The target is an ACT domain-containing protein from a Thermoplasmata archaeon.

Target sequence: MKQFDIQISKKPSAIAGIAEALAQNGVSIRGISSETTGNNIVVKIITDDEATTRSALVKKKATFSEREALSVVIHDRPGEIAKLTRRLARRMVLIQSIYMLSREGGMTEVAFTADDMEKAQAVLKAWKG

Starting binder sequence: SEVEREVEELIEEGKKYKGDPEGLLRFVAENMPRINELARKDPKAGARFLQAFARQLSEAQAQ

Here is the predicted structure of the unmutated complex.
Amino acid sequence: MKQFDIQISKKPSAIAGIAEALAQNGVSIRGISSETTGNNIVVKIITDDEATTRSALVKKKATFSEREALSVVIHDRPGEIAKLTRRLARRMVLIQSIYMLSREGGMTEVAFTADDMEKAQAVLKAWKG
Amino acid sequence: SEVEREVEELIEEGKKYKGDPEGLLRFVAENMPRINELARKDPKAGARFLQAFARQLSEAQAQ
């Protein structure tokens, strides 16, 4: 699945324009995160329609990039994200973004990006959920 | 407006998760369908929530 990294200015109106574009095109946000580096704010989203999201961002002339994210289904209880993070850290894999996408039947779908996506995939294949 | 009031309540509740990034992620996941509905009704209110949540998550992660 795709993560969209959208650079916003210090203006709240930049966020409003993006939110309006997604709403007008019937796109739902599945997950949201952010990163602040100095005065630069990056909003990170996962949506239910990647092609429409891309088109809307291009049409609004937003500064954005895309990267692949991994997903995994884990138990919906405290400490399960920390367990995943520790498992990745043992393989020298650092999470760069993380989302809870859905919660259903005592399970939650988690999406994330990491500095070494191949090692992250290997950790997920061994995950005993 | 009602939408603005609901957004402010969600922002205020998010503050309870200071120092608890996993709790904040759970809170947002639980409320994401409602947030999407509010944004469809009032995109400015949805944008305000996105900005507030981004700040709260950065603060929770920075501890």

All structures and outcomes below come from computational prediction, and none was measured in an assay.

## Step 1: Asn36Tyr

Asn36, in the binder's second helix, lay against target Ser28 and Ile29 and hydrogen-bonded to the Ile29 backbone. Replacing it with tyrosine was predicted to destabilize the complex, so the starting design remained the incumbent. The variant could not be placed reliably; a bulky ring probably cannot reproduce the amide's short-range bond.

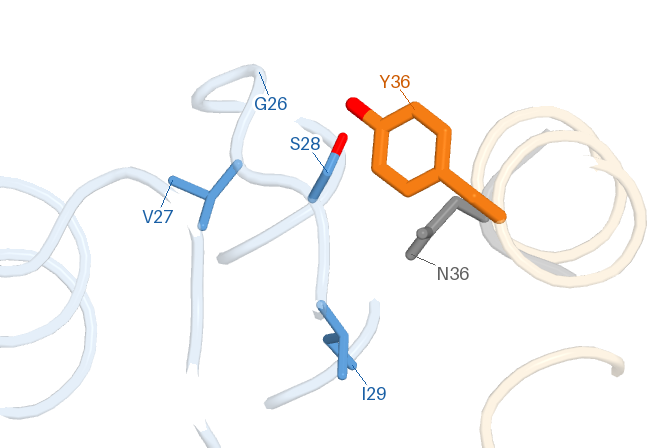
Asn36Tyr laid onto the earlier pose beside target Gly26 to Ile29, with the old side chain gray, the new one orange and target residues blue. Only one of the repeated predictions is pictured each time, with dashes for its possible hydrogen bonds; the discussion ignores those that don't recur across predictions.

## Step 2: Glu30Gly and Asn36Gln

Binder Asn36 was lengthened to glutamine, while glycine replaced Glu30, the salt-bridge partner of target Arg103. The modelled interface deteriorated, and the pair was dropped. No dependable binding mode emerged. Losing the charge, loosening the helix with glycine or displacing the amide could each have contributed.

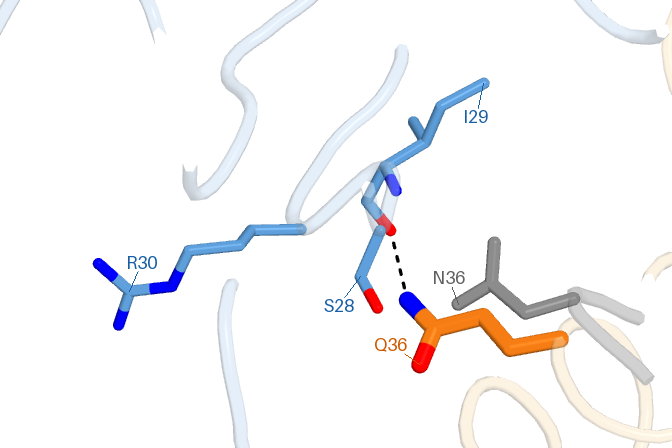
Asn36Gln with target Ser28, Ile29 and Arg30.

## Step 3: Asn36Leu and Ala39Ile

Leucine replaced the hydrogen-bonding Asn36, and isoleucine replaced binder Ala39, which grazed target Ala23. Together they were predicted to impair binding and were discarded. Placement was again uncertain. Every variant lacking Asn36 had fared poorly, suggesting that both its length and its polarity mattered, although only tyrosine was tested alone.

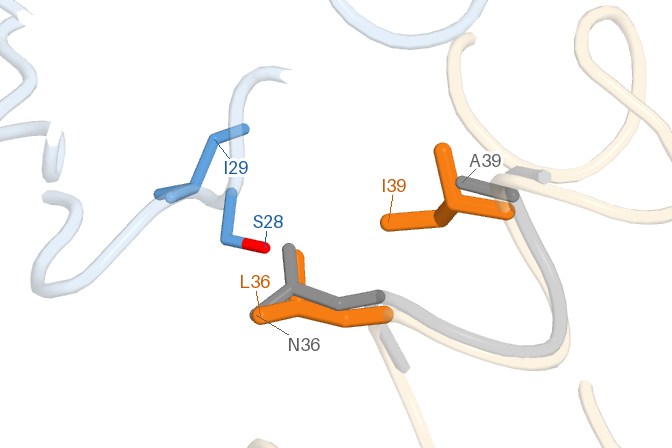
Asn36Leu and Ala39Ile laid onto the earlier pose near target Ser28 and Ile29.

## Step 4: Leu50Val

Leu50, in the binder's third helix, rested on target Ile29 and Ile32. Shortening it to valine was predicted to stabilize the complex, giving a new incumbent. Val50 touched target Ala19 and Ile29, while binder Lys44 reached target Glu20 and binder Gln51 reached target Ala16. The smaller hydrophobe may have let the two helices settle closer.

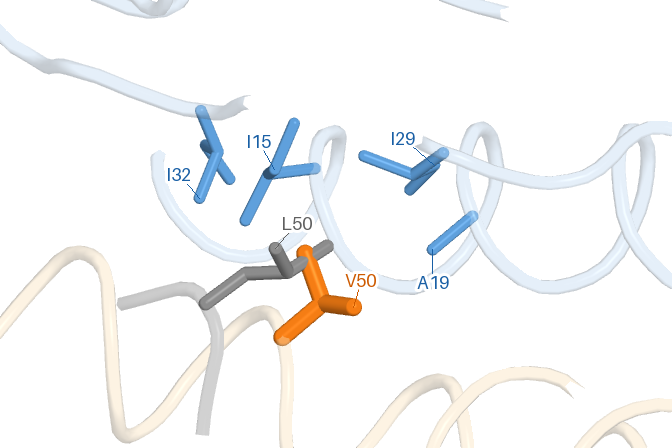
Leu50Val among target Ile15, Ala19, Ile29 and Ile32.

## Step 5: Glu22Asp and Val28Phe

Binder Glu22 and Val28, in marginal contact with target Ile81 and Ile32 respectively, became aspartate and phenylalanine. Predicted binding was impaired, and the incumbent stood. Phe28 leaned on target Ile32, but Asp22 held no lasting contact, and binder Pro43 left target Glu20. The shorter acid may have lacked reach, or the ring may have displaced the binder.

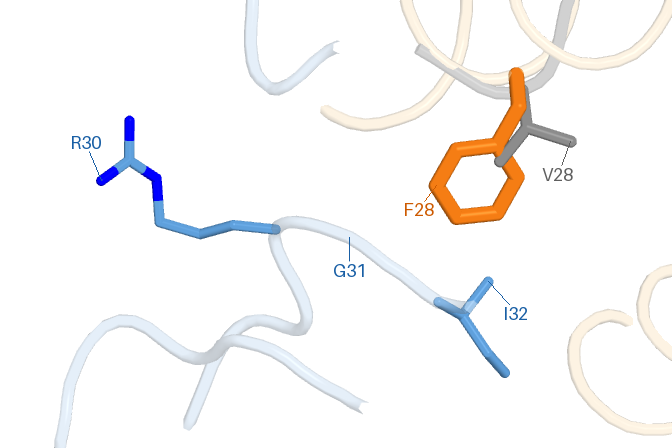
Val28Phe beside target Arg30, Gly31 and Ile32.

## Step 6: Gln51Leu and Ser58Gly

Leucine replaced binder Gln51, which touched target Ile15 and Ala16, and glycine replaced Ser58, which hydrogen-bonded to target Thr36. The modelled interface improved, and both were carried forward. Leu51 met target Pro12, while Gly58 skimmed target Ser33 and Ser34. Binder Glu22 engaged target Pro78, Ile81 and the Gly79 backbone, although contacts with target Glu20 and Gln24 were lost. Better nonpolar matching at 51 and more room at 58 were both plausible causes.

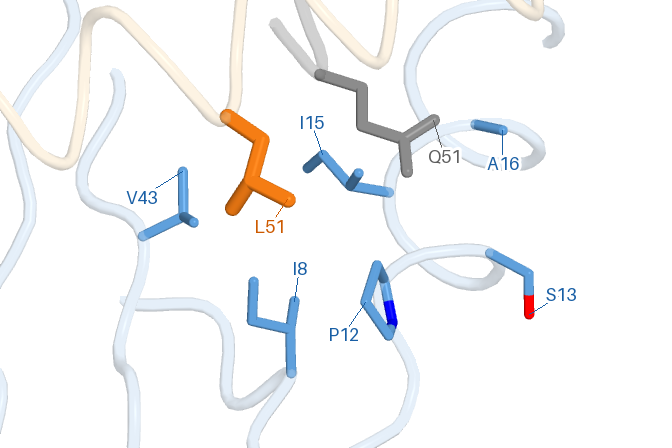
Gln51Leu near target Pro12, Ile15 and Ala16.

## Step 7: Ala29Glu and Glu30Asp

Binder Ala29, lying on target Met100, became glutamate, and Glu30, paired with target Arg103, became aspartate. The pair was predicted to destabilize the complex severely and was rejected. No credible arrangement was found, perhaps because a charge faced nonpolar methionine or because aspartate was too short for the salt bridge.

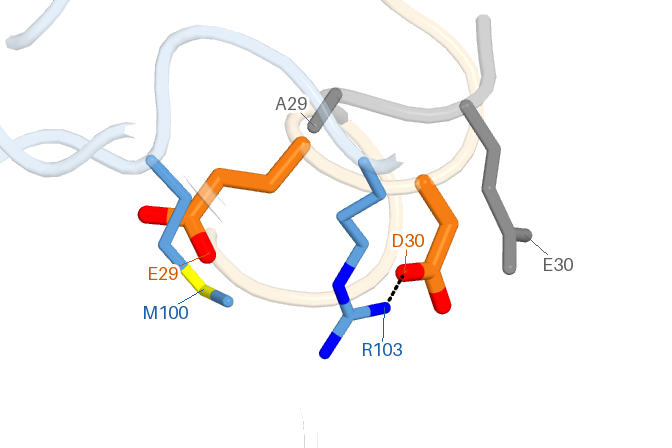
Ala29Glu and Glu30Asp opposite target Met100 and Arg103.

## Step 8: Ala54Ser

Serine replaced binder Ala54, which sat against target Ser33 and hydrogen-bonded through its backbone to target Ser34. The modelled interface deteriorated, so alanine stayed. Ser54 touched both serines and kept a backbone bond, but binder Gln61 lost its bonds to target Ser33 and Ile98. Even an added hydroxyl seemed to disturb the helix's seating on this strand.

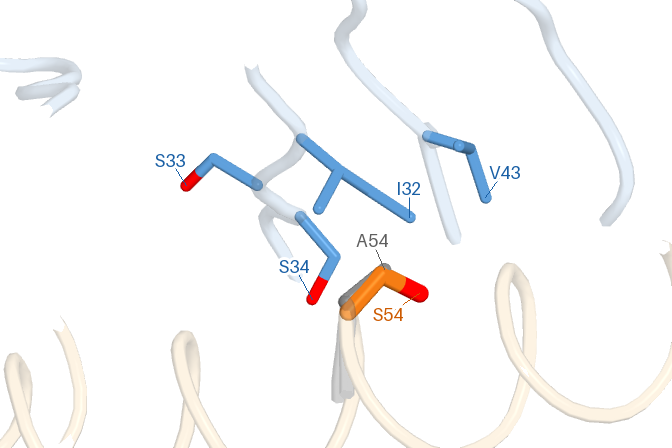
Ala54Ser beside target Ile32, Ser33, Ser34 and Val43.

## Step 9: Ala29Met and Glu59Arg

Methionine replaced binder Ala29 over target Met100, and arginine replaced Glu59, which had no persistent target contact. This combination was predicted to impair binding and was set aside. Met29 extended along target Met100 to Arg103, Arg59 found no partner, and binder Ala54 slipped off target Ser33. These contacts did not clearly explain the decline.

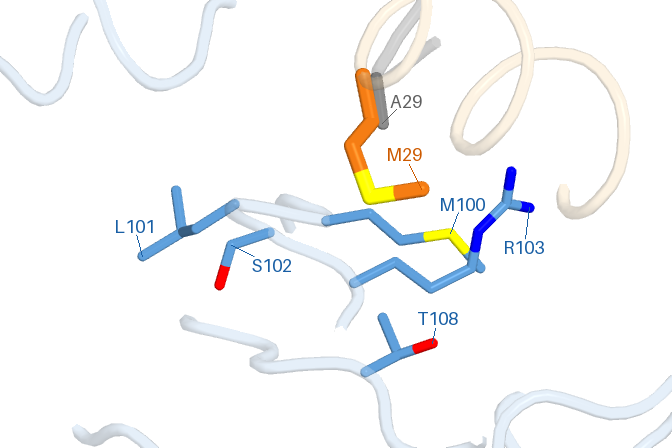
Ala29Met alongside target Met100 to Arg103 and Thr108.

## Step 10: Arg40Lys and Ala54Pro

Binder Arg40, resting on target Ala23, became lysine, and Ala54, backbone-bonded to target Ser34, became proline. The complex was predicted to be destabilized, leaving the incumbent in place. Lys40 kept its contact, but Pro54 only brushed Ser34. The binder shifted, with its Gln61 moving from target Ser33 and Ile98 to Val93 and Leu94. Proline lacks a backbone NH and distorts helices, making it the likelier cause.

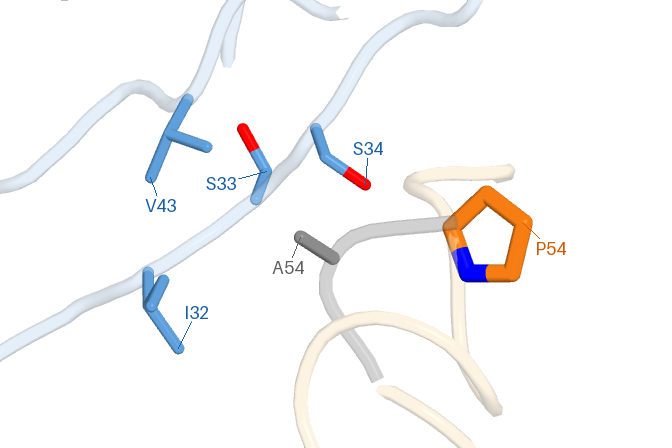
Ala54Pro beside target Ile32, Ser33, Ser34 and Val43.

## Step 11: Gln61Asn

Binder Gln61, which hydrogen-bonded to target Ser33 and the Ile98 backbone, was shortened to asparagine. Binding was predicted to suffer, and glutamine was retained. Asn61 scarcely reached target Ser33 and Ser34, and binder Ala54 lost its backbone-to-backbone bond with Ser34. Despite new contacts elsewhere, the amide apparently needed its full length to bridge the two strands.

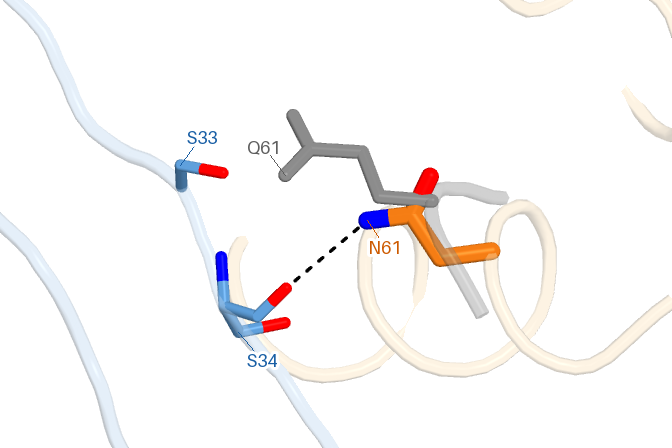
Gln61Asn near target Ser33 and Ser34, with the old binder laid onto the new pose.

## Step 12: Leu51Gln and Gly58Arg

Binder Leu51, against target Pro12, reverted to glutamine, while arginine replaced Gly58 beside target Ser33 and Ser34. The modelled interface deteriorated sharply, and neither was kept. The binder had no reliable position. Since earlier designs had accommodated Gln51, crowding by Arg58 was the stronger suspect.

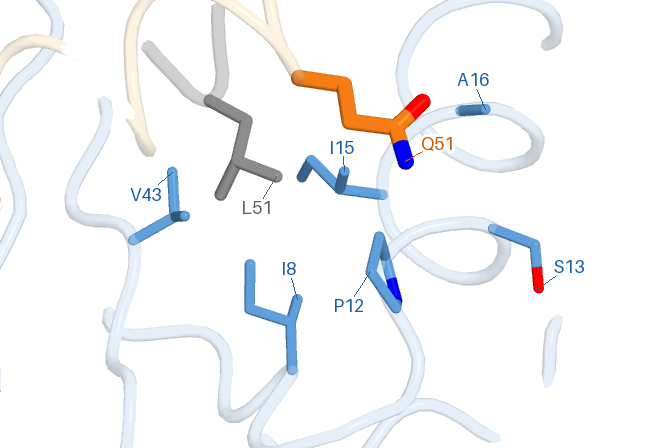
Leu51Gln near target Pro12, Ile15 and Ala16.

## Step 13: Phe53Leu and Arg55Met

Leucine replaced binder Phe53, which lightly touched target Ile32, and methionine replaced Arg55, which grazed target Ser34. These mutations were predicted to improve binding and entered the incumbent. Leu53 remained peripheral, whereas Met55 rested on target Ile41. That nonpolar pairing may have helped, but neither mutation was tested separately.

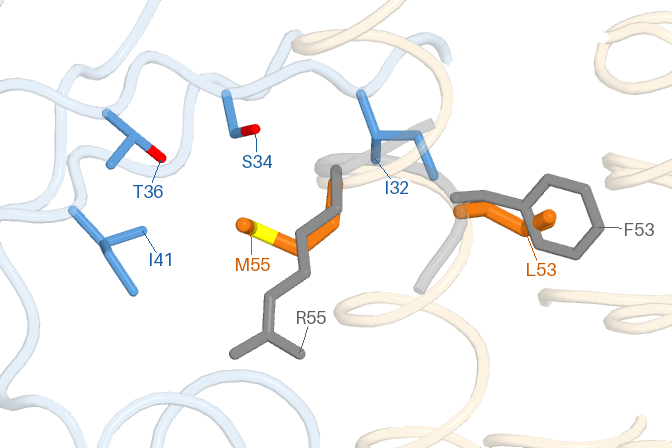
Arg55Met and Phe53Leu with target Ile32, Ser34, Thr36 and Ile41.

## Step 14: Ala39Ser and Gly58Pro

Binder Ala39, just touching target Ala23, became serine, and Gly58, skimming target Ser33 and Ser34, became proline. A large destabilization of the complex was predicted, and both were dropped. The new residues made only faint contacts, while the backbone-to-backbone bond from binder Ala54 to target Ser34 and the bond from binder Gln61 to target Ile98 disappeared. Proline probably distorted the helix between these anchors.

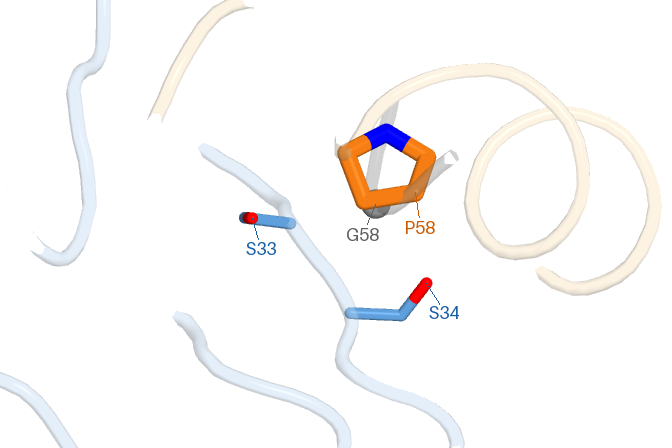
Gly58Pro beside target Ser33 and Ser34.

## Step 15: Glu22Ala and Arg40Lys

Alanine replaced binder Glu22, which bonded to the target Gly79 backbone and touched Ile81, while lysine replaced Arg40 at target Ala23. Predicted binding was greatly impaired, so the incumbent was unchanged. Ala22 lost hold of the target, Lys40 drifted toward target Gly26 and Ser28, and binder Ala54 loosened from its strand. Removing the carboxylate that gripped the loop was a plausible cause, though Lys40 could not be excluded.

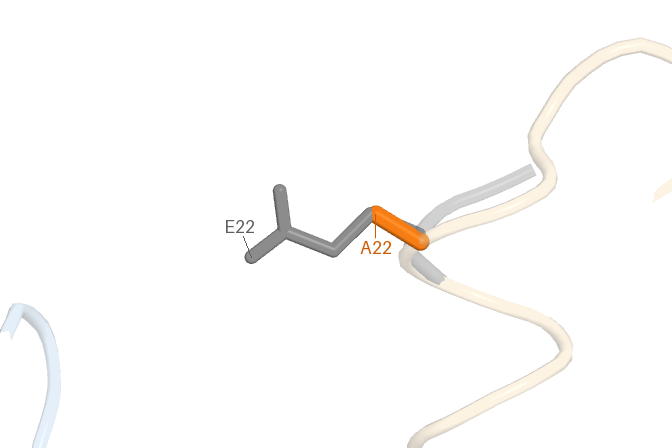
Glu22Ala, with the old binder laid onto the new pose and no target residue near enough to draw.

## Step 16: Ala29Met and Leu57Val

Methionine again replaced binder Ala29 over target Met100, now with valine replacing Leu57, which lay on target Ile32. The modelled interface improved, and this variant became the incumbent. Met29 spanned target Met100 to Arg103, Val57 met target Ser33, and binder Glu22 gained target Met100, although binder Met55 left target Ile41. Met29 had made the same contacts in step 9, so the different outcome probably reflected its companion mutation or the changed background.

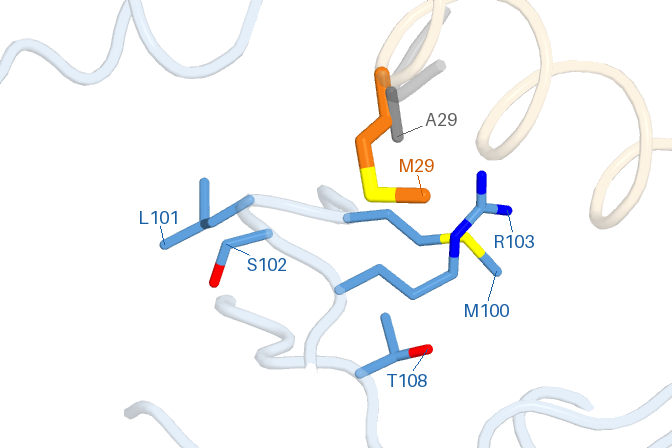
Ala29Met along target Met100 to Arg103, with Thr108 nearby.

## Step 17: Ala47Gly and Leu51Phe

Binder Ala47, against target Ile15 and Ala16, became glycine, and Leu51, by now only grazing target Ile8, Ile15 and Val43, became phenylalanine. The pair was predicted to stabilize the complex and was adopted. Gly47 made little contact, Phe51 nestled among target Ile8, Pro12, Ile15 and Ile41, and binder Val50 reached Ile15. Either fuller hydrophobic packing or a closer approach at glycine could have been responsible.

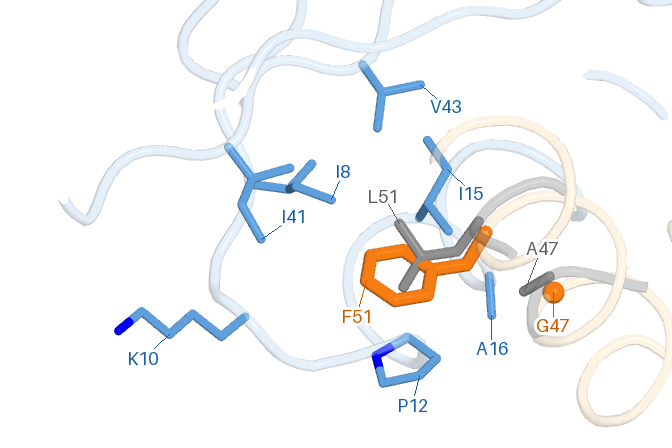
Leu51Phe and Ala47Gly near target Ile8, Pro12, Ile15, Ala16 and Ile41.

## Step 18: Phe51Leu

Binder Phe51, within that hydrophobic cluster, was returned to leucine. The modelled interface was essentially unchanged in quality, and the incumbent kept phenylalanine. Leu51 retained only target Pro12, and binder Val50 lost target Ile15. The ring's extra contacts thus appeared dispensable, suggesting that Gly47 had contributed to the preceding gain.

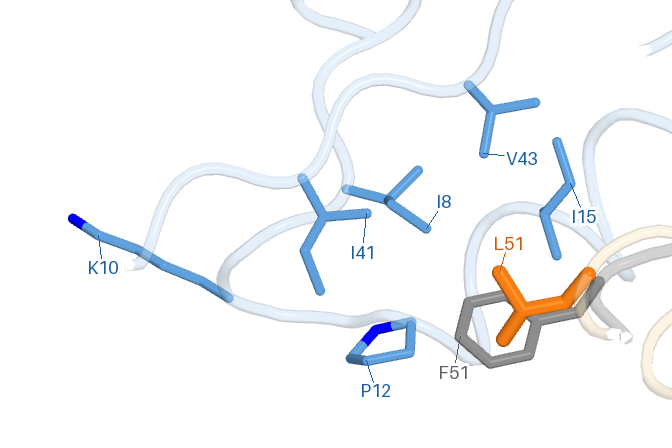
Phe51Leu among target Ile8, Lys10, Pro12, Ile15, Ile41 and Val43.

## Step 19: Val28Met and Ala54Lys

Methionine replaced binder Val28 on target Ile32, and lysine replaced Ala54, which touched target Ile32 and Ser33 and bonded to Ser34. The mutations were predicted to impair binding drastically and were rejected. No trustworthy pose resulted. A long, charged residue probably could not fit where even serine had been unfavorable, although Met28 may also have interfered.

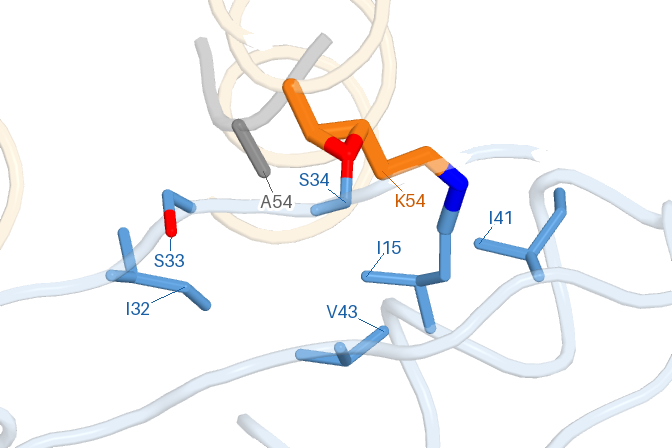
Ala54Lys near target Ile32, Ser33, Ser34, Ile41 and Val43.

## What the predictions favor

The best design was the incumbent from step 17, with a confidently modelled interface and far better predicted binding than the start. It carried Ala29Met, Ala47Gly, Leu50Val, Gln51Phe, Phe53Leu, Arg55Met, Leu57Val and Ser58Gly.

Final binder sequence: SEVEREVEELIEEGKKYKGDPEGLLRFVMENMPRINELARKDPKAGGRFVFALAMQVGEAQAQ

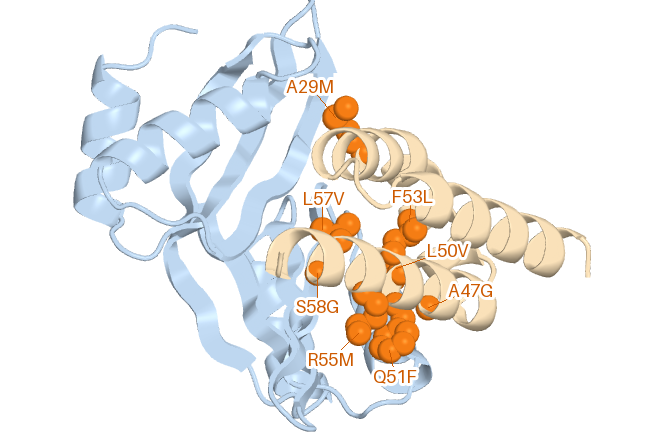
The final complex, with the target pale blue, the binder pale orange and side chains differing from the start as orange spheres.

In the binder's second helix, the predictions favored keeping the polar anchors: Glu22 at the target Gly79 loop, Glu30 opposite target Arg103 and Asn36 at the target Ile29 backbone. Arg26, paired with target Asp76, was never varied. Target Met100 suited nonpolar neighbors, namely binder Leu25 and alanine or, depending on context, methionine at 29.

In the third helix, they favored small residues where the binder approached closely: glycine at 47, valine at 50, alanine at 54 and glycine at 58. Position 51 suited leucine or phenylalanine near target Pro12 and Ile15, and position 61 needed glutamine's reach to target Ser33 and Ile98. The changes to avoid, several tested only in pairs, were shortening or replacing the polar anchors, adding charge at 29, and placing proline or long basic side chains at 54 or 58.